Q: The target is a PqqD family protein from Sphingomonas.

Target sequence: MNALTARRLPGLVEAEIDGELVALHIENGTCYSFNATAAHIWALLDRPRSVADICAALTADFDVDPATCGDQVVLLLRDLQKDGLAVLEGDQAASASR

Starting minibinder sequence: QFYFSIEKFKKLDGGDDDYVKDEIDRILSILVALLKKYLDDEEAEEFIEEIREELEKAESEEDLEKIFEKFMEFFREHADEILEKQNQ

This is the structural model for those sequences.
């Protein structure tokens, strides 16, 4: 039950090169390179999305194990949040990250 | 099987010099691609050419840090224009 939702934060300049998303966060000076599946997830975040919706889209387009998709998506989203690129919100697993 | 991957690049940290050069080349390639996408005027082209010359002459981490700082200064100077074009 992945009720967590994610949305982008502003400030990232980005381009797609050979199916790969490359980017610069202007204020912190960090460069990023997303692989094709991470770039697909980032594109889905043009509006707020739940982890469940992200996984549904990924399993439709990629050969992804549905049993592990949610955990891997959450890991990516937490990395994005740590760097200030996205925010991850939710009321279900909010009890102190068990 | 696939897995998600984000590759982050920061300012130069300690480490093997060969690995540092490879990462810097990737960072600069990313920065050049971003400039070319959003700024296609003569000023941006001249800046890219200047950076390429400095990169070919770079012999130390200090040289590479100065090149990176030059890029960041140029991006920040043009940030409003770049972000505006990205949102169109």
């Amino acid at each position: 039950m992945n009720a967590l939702t994610a949305r982008r934060l502003p400030g990232l300049v980005e381009a797609e090169i050979d199916g790969e998303l490359v980017a610069l966060h202007i204020e912190n000076g960090t460069c990023y390179s997303f692989n094709a599946t991470a770039a697909h997830i980032w594109a889905l975040l043009d509006r707020p999305r739940s982890v469940a919706d992200i996984c549904a889209a990924l399993t439709a387009d990629f050969d992804v194990d549905p049993a592990t998709c949610g955990d891997q998506v959450v890991l990516l989203l937490r990395d994005l949040q740590k760097d200030g690129l996205a925010v991850l919100e939710g009321d279900q697993a909010a009890s102190a990250s068990r | 099987q696939f897995y998600f991957s984000i590759e982050k690049f920061k300012k130069l940290d300690g480490g093997d010099d060969d690995y540092v050069k490879d990462e810097i080349d990737r960072i600069l390639s990313i920065l050049v691609a971003l400039l070319k996408k959003y700024l296609d005027d003569e000023e941006a082209e001249e800046f890219i050419e200047e950076i390429r010359e400095e990169l070919e002459k770079a012999e130390s981490e200090e040289d590479l840090e100065k090149i990176f700082e030059k890029f960041m200064e140029f991006f920040r100077e043009h940030a409003d224009e770049i972000l505006e074009k990205q949102n169109q």

A: All structures and binding changes here are computed predictions, and none is confirmed by measurement.

Q: Does replacing binder Ser5 with Phe favour binding or disfavour it?

A: Neither, the predictions suggest. This loop residue hydrogen bonds to target Asn35 through its backbone, which Phe can do too. The ring adds packing against Asn35 without evident benefit, so the starting design remains the baseline.

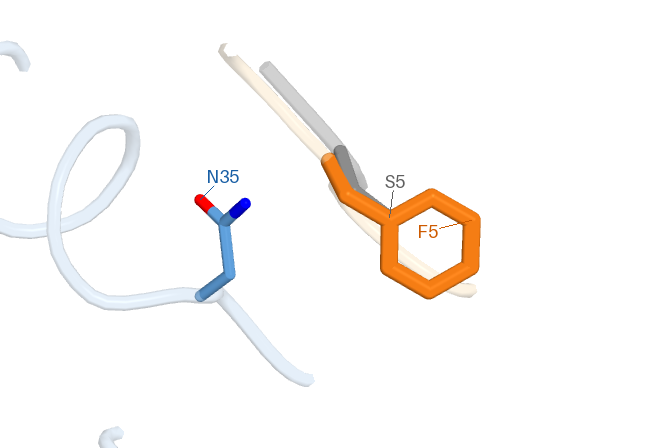
Ser5 to Phe beside target Asn35, with the old side chain gray, the new one orange and the target blue. These views use one predicted model apiece and draw its polar contacts as dashes; a bond that most other predictions lack is treated as absent in the text.

Q: Does Phe4 to Tyr leave the binder's affinity intact?

A: Yes, predicted affinity is about the same. From the same loop, Phe4 packs among the target's helices. Tyr keeps target Thr37, Gln72 and Leu76 and hydrogen bonds to Asp79, but leaves Ile41, Leu58 and Val73. Polar gains may offset hydrophobic losses, and Phe4 stays.

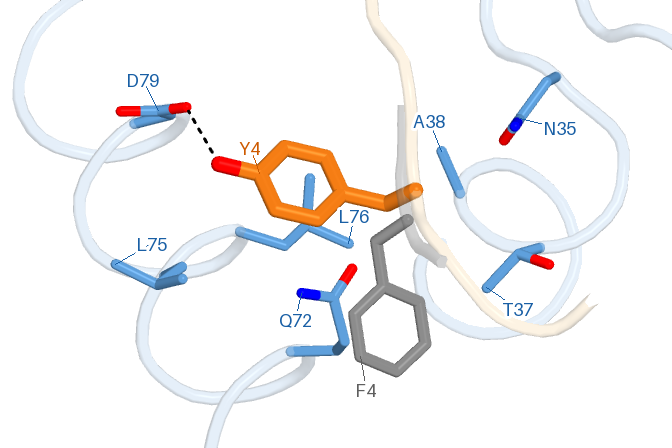
Phe4 to Tyr among target Thr37, Gln72, Leu76 and Asp79.

Q: What happens to binding with Phe4 to Ile, Ser5 to Asn, Ile6 to His and Arg76 to Phe?

A: It likely goes down. Ile4 retains only target Leu76, and Asn5 loses the backbone bond to target Asn35. In the binder's strand, the more polar His6 trades target Phe34, Leu76 and Leu80 for Tyr32. In its third helix, Phe76 cannot make arginine's hydrogen bonds to the target backbone. Any of these losses could contribute.

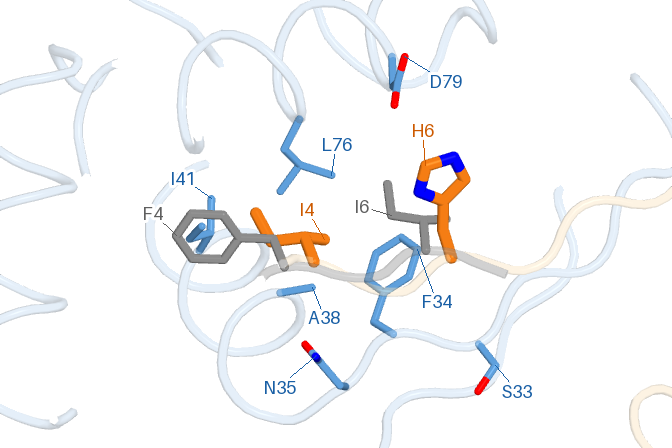
Phe4 to Ile and Ile6 to His near target Phe34, Ile41 and Leu76.

Q: For Phe2 to Asn with Arg76 to Asn, which way does binding move?

A: No clear change is predicted. The binder's loop loses Phe2's packing on target Val64, though binder Tyr3 takes it up. Asn76 gives up the backbone bonds to target Ile26 and Glu27. Neither original side chain seems essential, but the baseline keeps both.

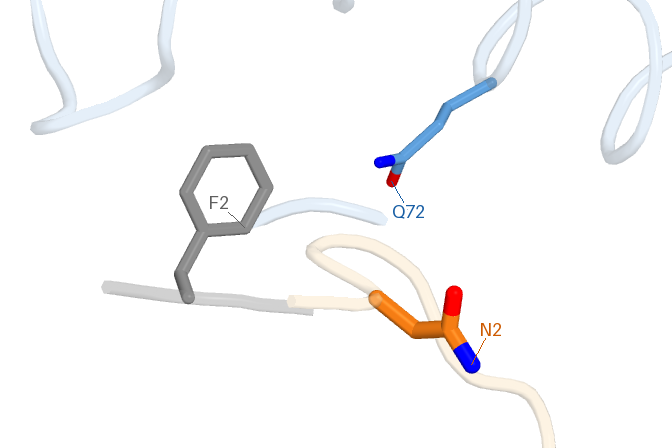
Phe2 to Asn near target Gln72, with the old binder laid onto the new pose.

Q: With Leu34 to Ile, does the binder become less sticky toward the target?

A: No, it is predicted to become stickier, and this design becomes the baseline. Position 34, in the first helix, faces the target's strands. Ile keeps target Val13, Ala23 and Leu24 while dropping Glu14 and Ala15, and binder Phe9 gains target Tyr32. Ile branches closer to the backbone and may fit better, though the contacts alone don't explain the gain.

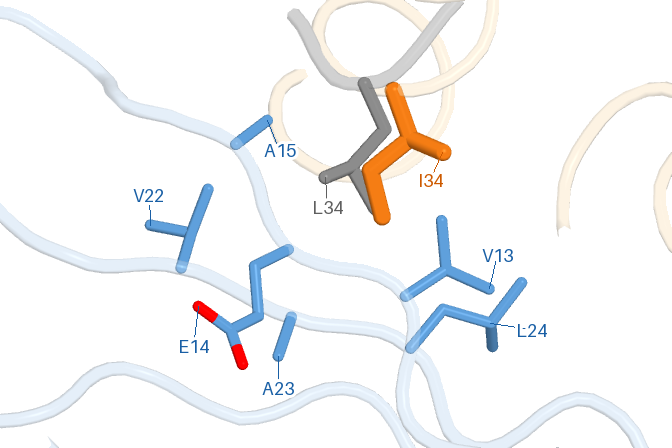
Leu34 to Ile against target Val13, Ala23 and Leu24.

Q: Do Phe2 to Pro, Ser5 to Phe, Lys11 to Ala and Ala79 to Lys favour binding or disfavour it?

A: They favour it in the predictions, and all four enter the baseline. Lys79, in the third helix, keeps alanine's packing on target Ile26 and adds a salt bridge to Glu27. Pro2 gives up target Thr37 and Phe62, while binder Tyr3 gains target Val64, Asp65 and Gln72. Phe5 keeps serine's contacts, and Ala11 only grazes the target. The charge pair and rearranged loop are plausible causes, but neither is isolated.

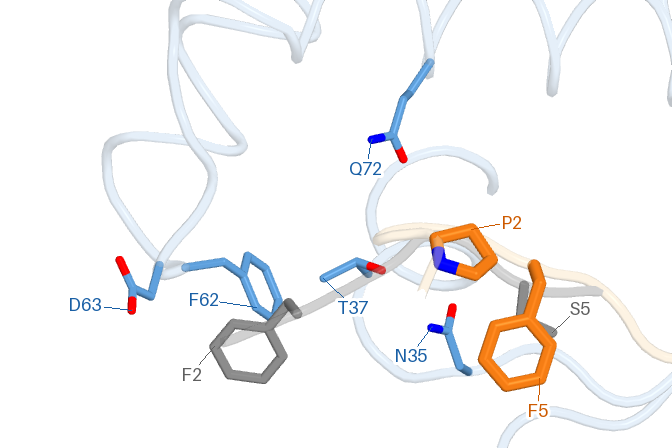
Ser5 to Phe and Phe2 to Pro near target Asn35, Phe62 and Gln72.

Q: Do Ile82 to Thr and Leu83 to Met leave affinity intact?

A: No, predicted affinity drops sharply. In the third helix, Ile82 packs against target Val13 and Leu83 brushes it. Neither replacement holds a steady contact, and binder Lys79 loses its salt bridge. The smaller, polar Thr may cover this hydrophobic spot poorly, though Met could share the blame.

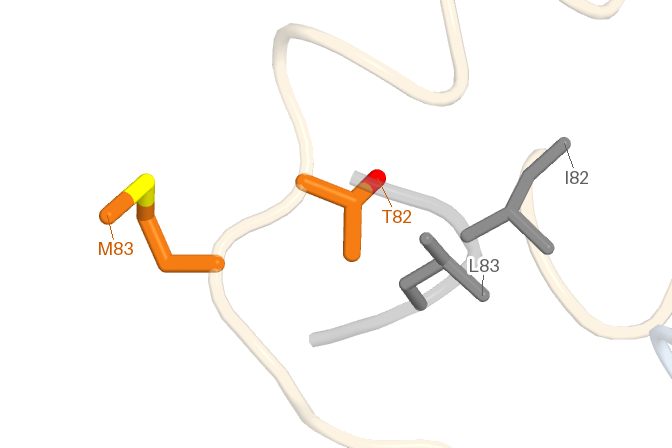
Ile82 to Thr and Leu83 to Met, with the old binder laid onto the new pose and no target residue close enough to draw.

Q: What happens to binding with Ser29 to Leu, Ile34 to Leu, Tyr38 to Arg and Lys79 to Asn?

A: It likely falls a long way. In the first helix, Arg38 keeps the bond to target Glu14's backbone but loses the ring's packing on Val13 and Glu14, while Leu29 finds no steady partner. Neutral Asn79 loses the salt bridge to target Glu27. Leu34 touches more of the target, but undoes an earlier predicted gain.

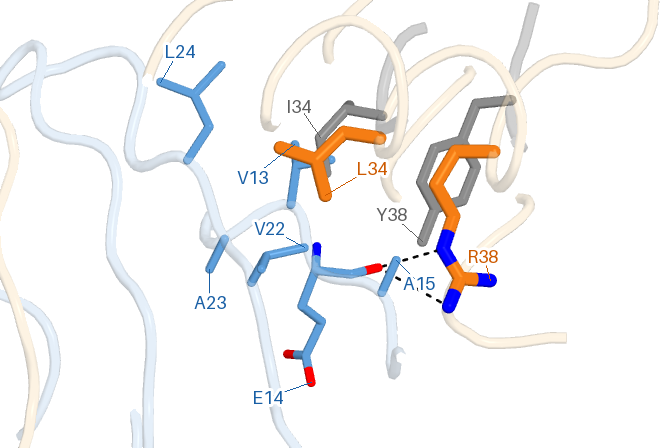
Ile34 to Leu and Tyr38 to Arg near target Val13, Glu14 and Leu24.

Q: For Arg26 to Asn with Ile30 to Val, what is the direction of any change in binding?

A: Downward: predicted binding deteriorates. Both sit in the first helix. In the baseline, Arg26 forms a salt bridge with target Glu20 and a hydrogen bond with Ser33, and the short, neutral Asn makes neither. Val30 still packs on target Val22 and Cys31, so losing arginine is the likelier cause.

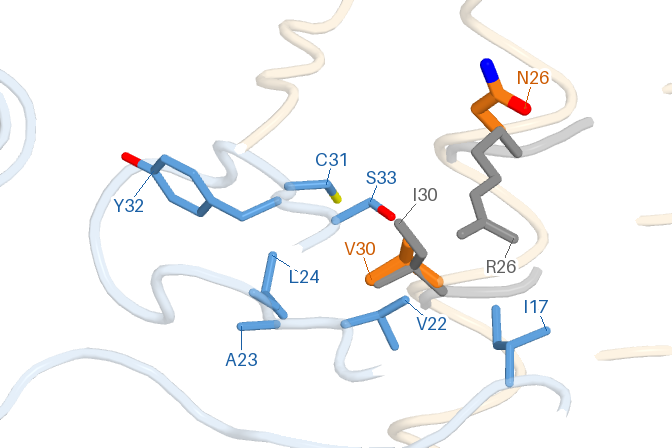
Ile30 to Val and Arg26 to Asn near target Val22, Cys31 and Ser33.

Q: With Arg26 to Glu and Ile30 to Met, does the binder become less sticky?

A: Yes, far less sticky in the predictions. Met30 keeps isoleucine's partners, while Glu26 loses arginine's. A negative charge near target Glu20 may add repulsion, which would fit a steeper fall than with Asn, although position 30 differs too.

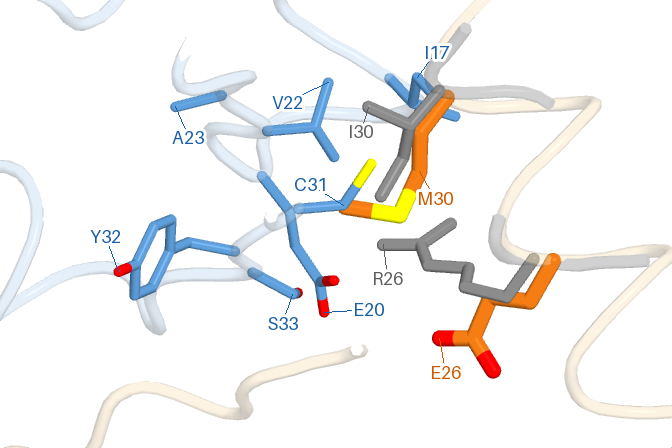
Ile30 to Met and Arg26 to Glu near target Glu20, Val22 and Cys31.

Q: Do Phe4 to Tyr, Ile6 to Val, Phe9 to Leu and Gln86 to Met favour binding or disfavour it?

A: They are predicted to disfavour it. The shorter Val6 no longer reaches target Leu80, and Met86, in the third helix, loses glutamine's bonds to the backbone of target Leu12 and Glu14. Leu9 keeps its contacts and Tyr4 keeps most, though binder Tyr3 loosens. Several modest losses may add up.

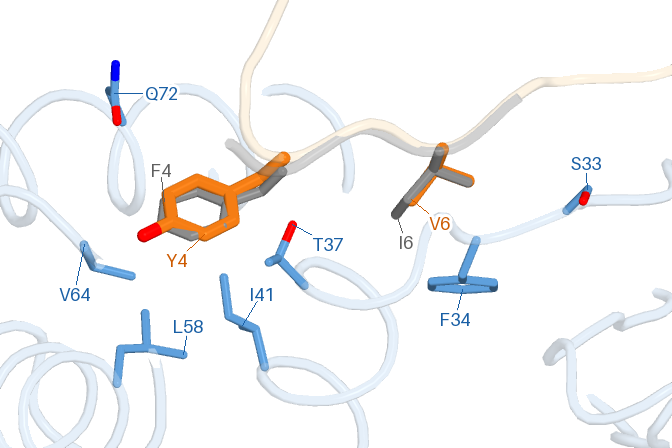
Phe4 to Tyr and Ile6 to Val near target Phe34, Ile41 and Leu58.

Q: Does Phe4 to Arg leave affinity intact?

A: Yes, computed affinity is roughly intact. Yet Arg abandons the hydrophobic site among the target's helices and merely brushes target Asn35, while binder Tyr3 loses hydrogen bonds. The contacts don't explain this tolerance. Phe4 stays in the baseline.

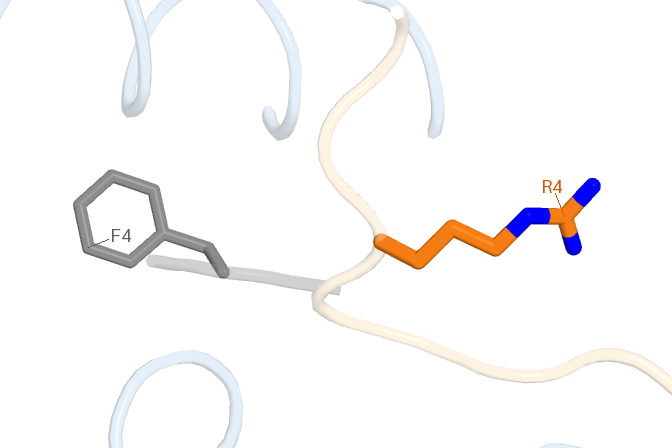
Phe4 to Arg, with the old binder laid onto the new pose and no target residue near enough to draw.

Q: What happens to binding with Pro2 to Glu, Phe4 to Ile, Glu7 to Leu and Phe9 to Ile?

A: It likely goes down. Glu2 gains target Phe62 and Asp63, but Ile4 covers less of the helices and binder Tyr3 loses target Val64 and Asp65. Leu7 and Ile9 preserve the backbone pairing with the target's strand, though Ile9 stops packing on target Cys31. Given the tolerance of Arg4, lost packing at position 4 is a doubtful explanation by itself.

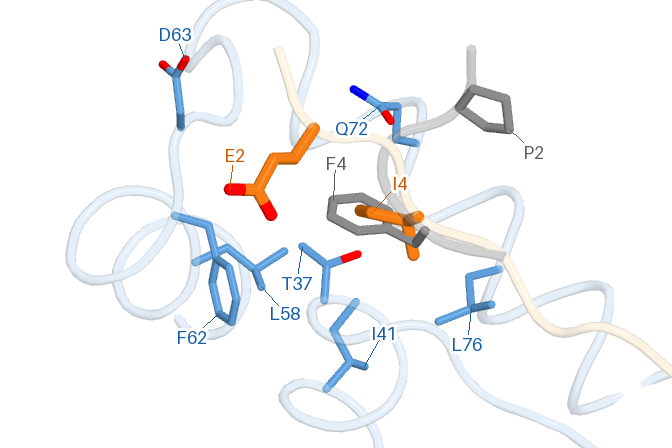
Phe4 to Ile and Pro2 to Glu near target Ile41, Phe62, Asp63 and Leu76.

Q: For Tyr3 to Asn with Lys37 to His, which way does binding move?

A: Downward, according to the predictions. Asn3 still touches target Gln72 but lacks tyrosine's reach to Val64 and Asp65. His37, in the first helix, keeps target Ala15 but loses the bond to Glu14's backbone. Shortening either side chain could be responsible.

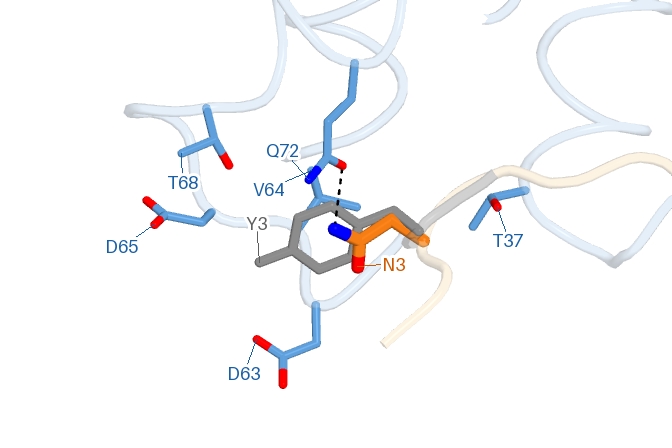
Tyr3 to Asn near target Val64, Asp65 and Gln72.

Q: With Tyr38 to Ile, Lys79 to Arg, Ile82 to Trp and Gln86 to Ala, does the binder become less sticky?

A: Yes, predicted binding is much weaker. Ile38 and Ala86 cannot make the side-chain hydrogen bonds that held the target backbone around Glu14. Bulky Trp82 leaves target Val13, and Arg79, though still positive, misses target Glu27. The combined losses around the target's Val13 strand probably matter.

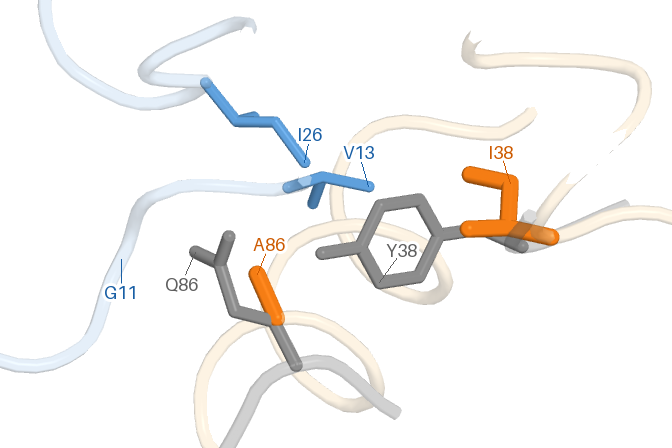
Gln86 to Ala and Tyr38 to Ile near target Val13 and Ile26, with the old binder laid onto the new pose.

Q: Do Ser29 to Lys, Ile30 to Trp, Ala33 to Leu and Ile82 to Asn favour binding or disfavour it?

A: They strongly disfavour predicted binding, and the modelled complex is too uncertain to assign contacts. In the baseline, binder Ile30 meets target Val22 and Cys31, and binder Ala33 meets target Ile17. Larger side chains may crowd that face, while polar Asn82 may suit target Val13 poorly.

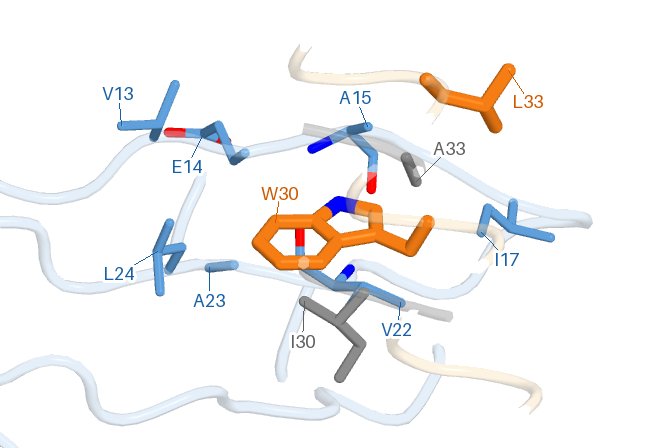
Ile30 to Trp and Ala33 to Leu near target Ile17, Val22 and Leu24.

Q: Do Phe5 to Gln, Arg26 to Asp, Tyr38 to His and Gln86 to Tyr leave affinity intact?

A: No, predicted affinity drops steeply. Gln5 keeps its contacts, but Asp26 loses target Glu20 and Ser33, echoing the other acidic replacement there. His38 loses packing on target Glu14, and Tyr86 makes no steady contact. Charge reversal is a plausible cause, though not an isolated one.

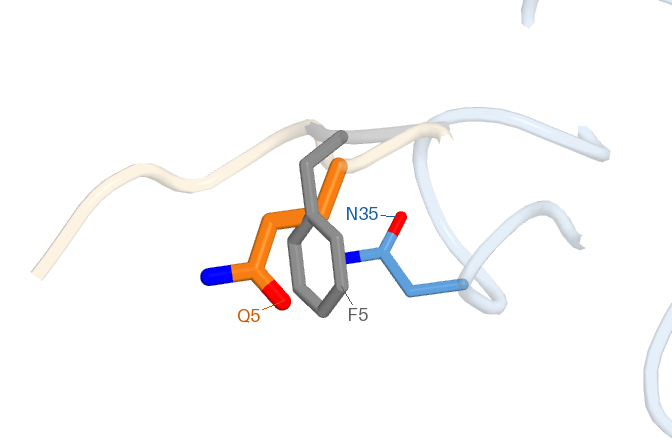
Phe5 to Gln beside target Asn35.

Q: What happens to binding with Phe5 to Val and Gln86 to Tyr?

A: It likely goes up, and both join the baseline. Val5 keeps the contacts with target Asn35. Tyr86 now trades glutamine's backbone bonds for hydrogen bonds to target Arg8 and Glu14, and packs along Leu12, Val13 and Glu14. A ring with a hydroxyl suits this mixed surface, but apparently needs the right surroundings, since it made no steady contact in the previous design.

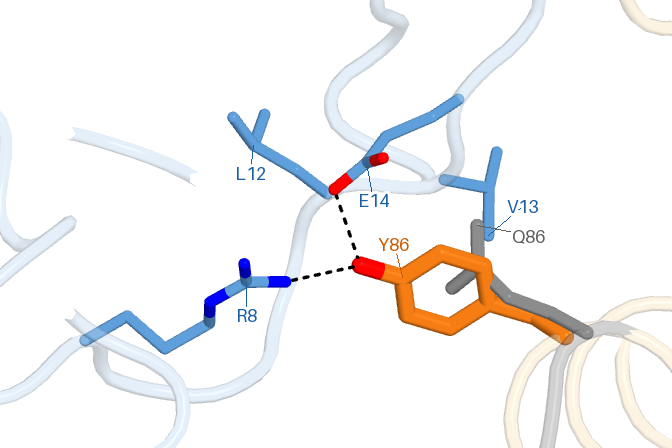
Gln86 to Tyr against target Arg8, Leu12, Val13 and Glu14.

Q: For Gln1 to Asn with Val5 to Phe, what is the direction of any change?

A: Downward: predicted binding deteriorates. Position 1 has no steady contact either way, and position 5 keeps the same ones, so contacts don't explain it. Val's preference for an extended backbone may help beside the strand, which cautions against crediting Tyr86 alone for the previous gain.

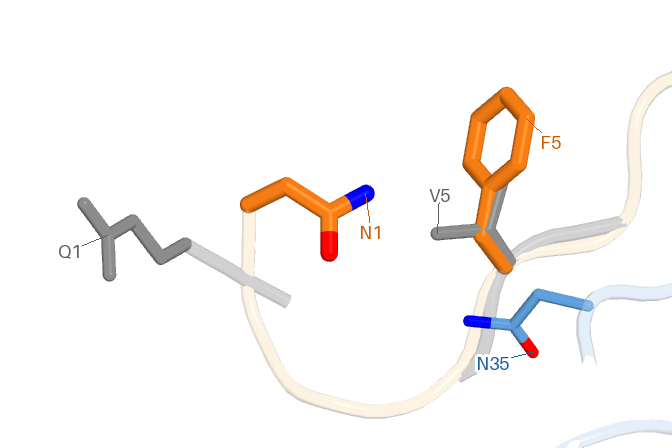
Val5 to Phe and Gln1 to Asn, with target Asn35.

Q: Which design is best overall?

A: The one carrying Pro2, Val5, Ala11, Ile34, Lys79 and Tyr86. It is predicted to bind far better than the start, with a confidently modelled interface.

Final sequence: QPYFVIEKFKALDGGDDDYVKDEIDRILSILVAILKKYLDDEEAEEFIEEIREELEKAESEEDLEKIFEKFMEFFREHKDEILEKYNQ

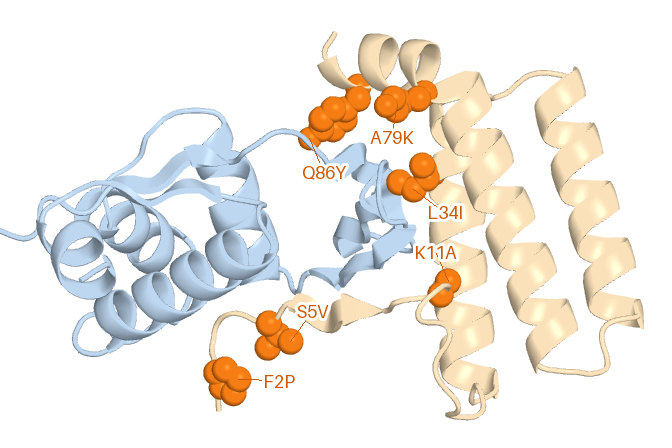
The final complex, with the target pale blue, the binder pale orange and side chains that differ from the start as orange spheres.

Q: What does this target want from a binder?

A: The predictions favour backbone pairing of binder positions 5, 7 and 9 with target Asn35, Ser33 and Cys31. Nearby, they favour Tyr3 reaching target Val64 and Asp65, Val5, and hydrophobic Ile6 against target Phe34, Leu76 and Leu80. Phe4 packs among the target's helices but tolerates Tyr or Arg.

On the binder's helices, they favour compact hydrophobic residues at 30 and 33, Ile34 and Ile82 against target Val13, and Tyr38 and Tyr86 combining packing with hydrogen bonds around target Glu14. Positive Arg26 and Lys79 complement target Glu20 and Glu27.

They argue against acidic residues at 26, extra bulk at 30 and 33, polar or oversized residues at 82, and losing hydrogen bonds at 38 and 86. These cautions come from combined replacements, so Ile34 remains the only predicted gain traced to a single change.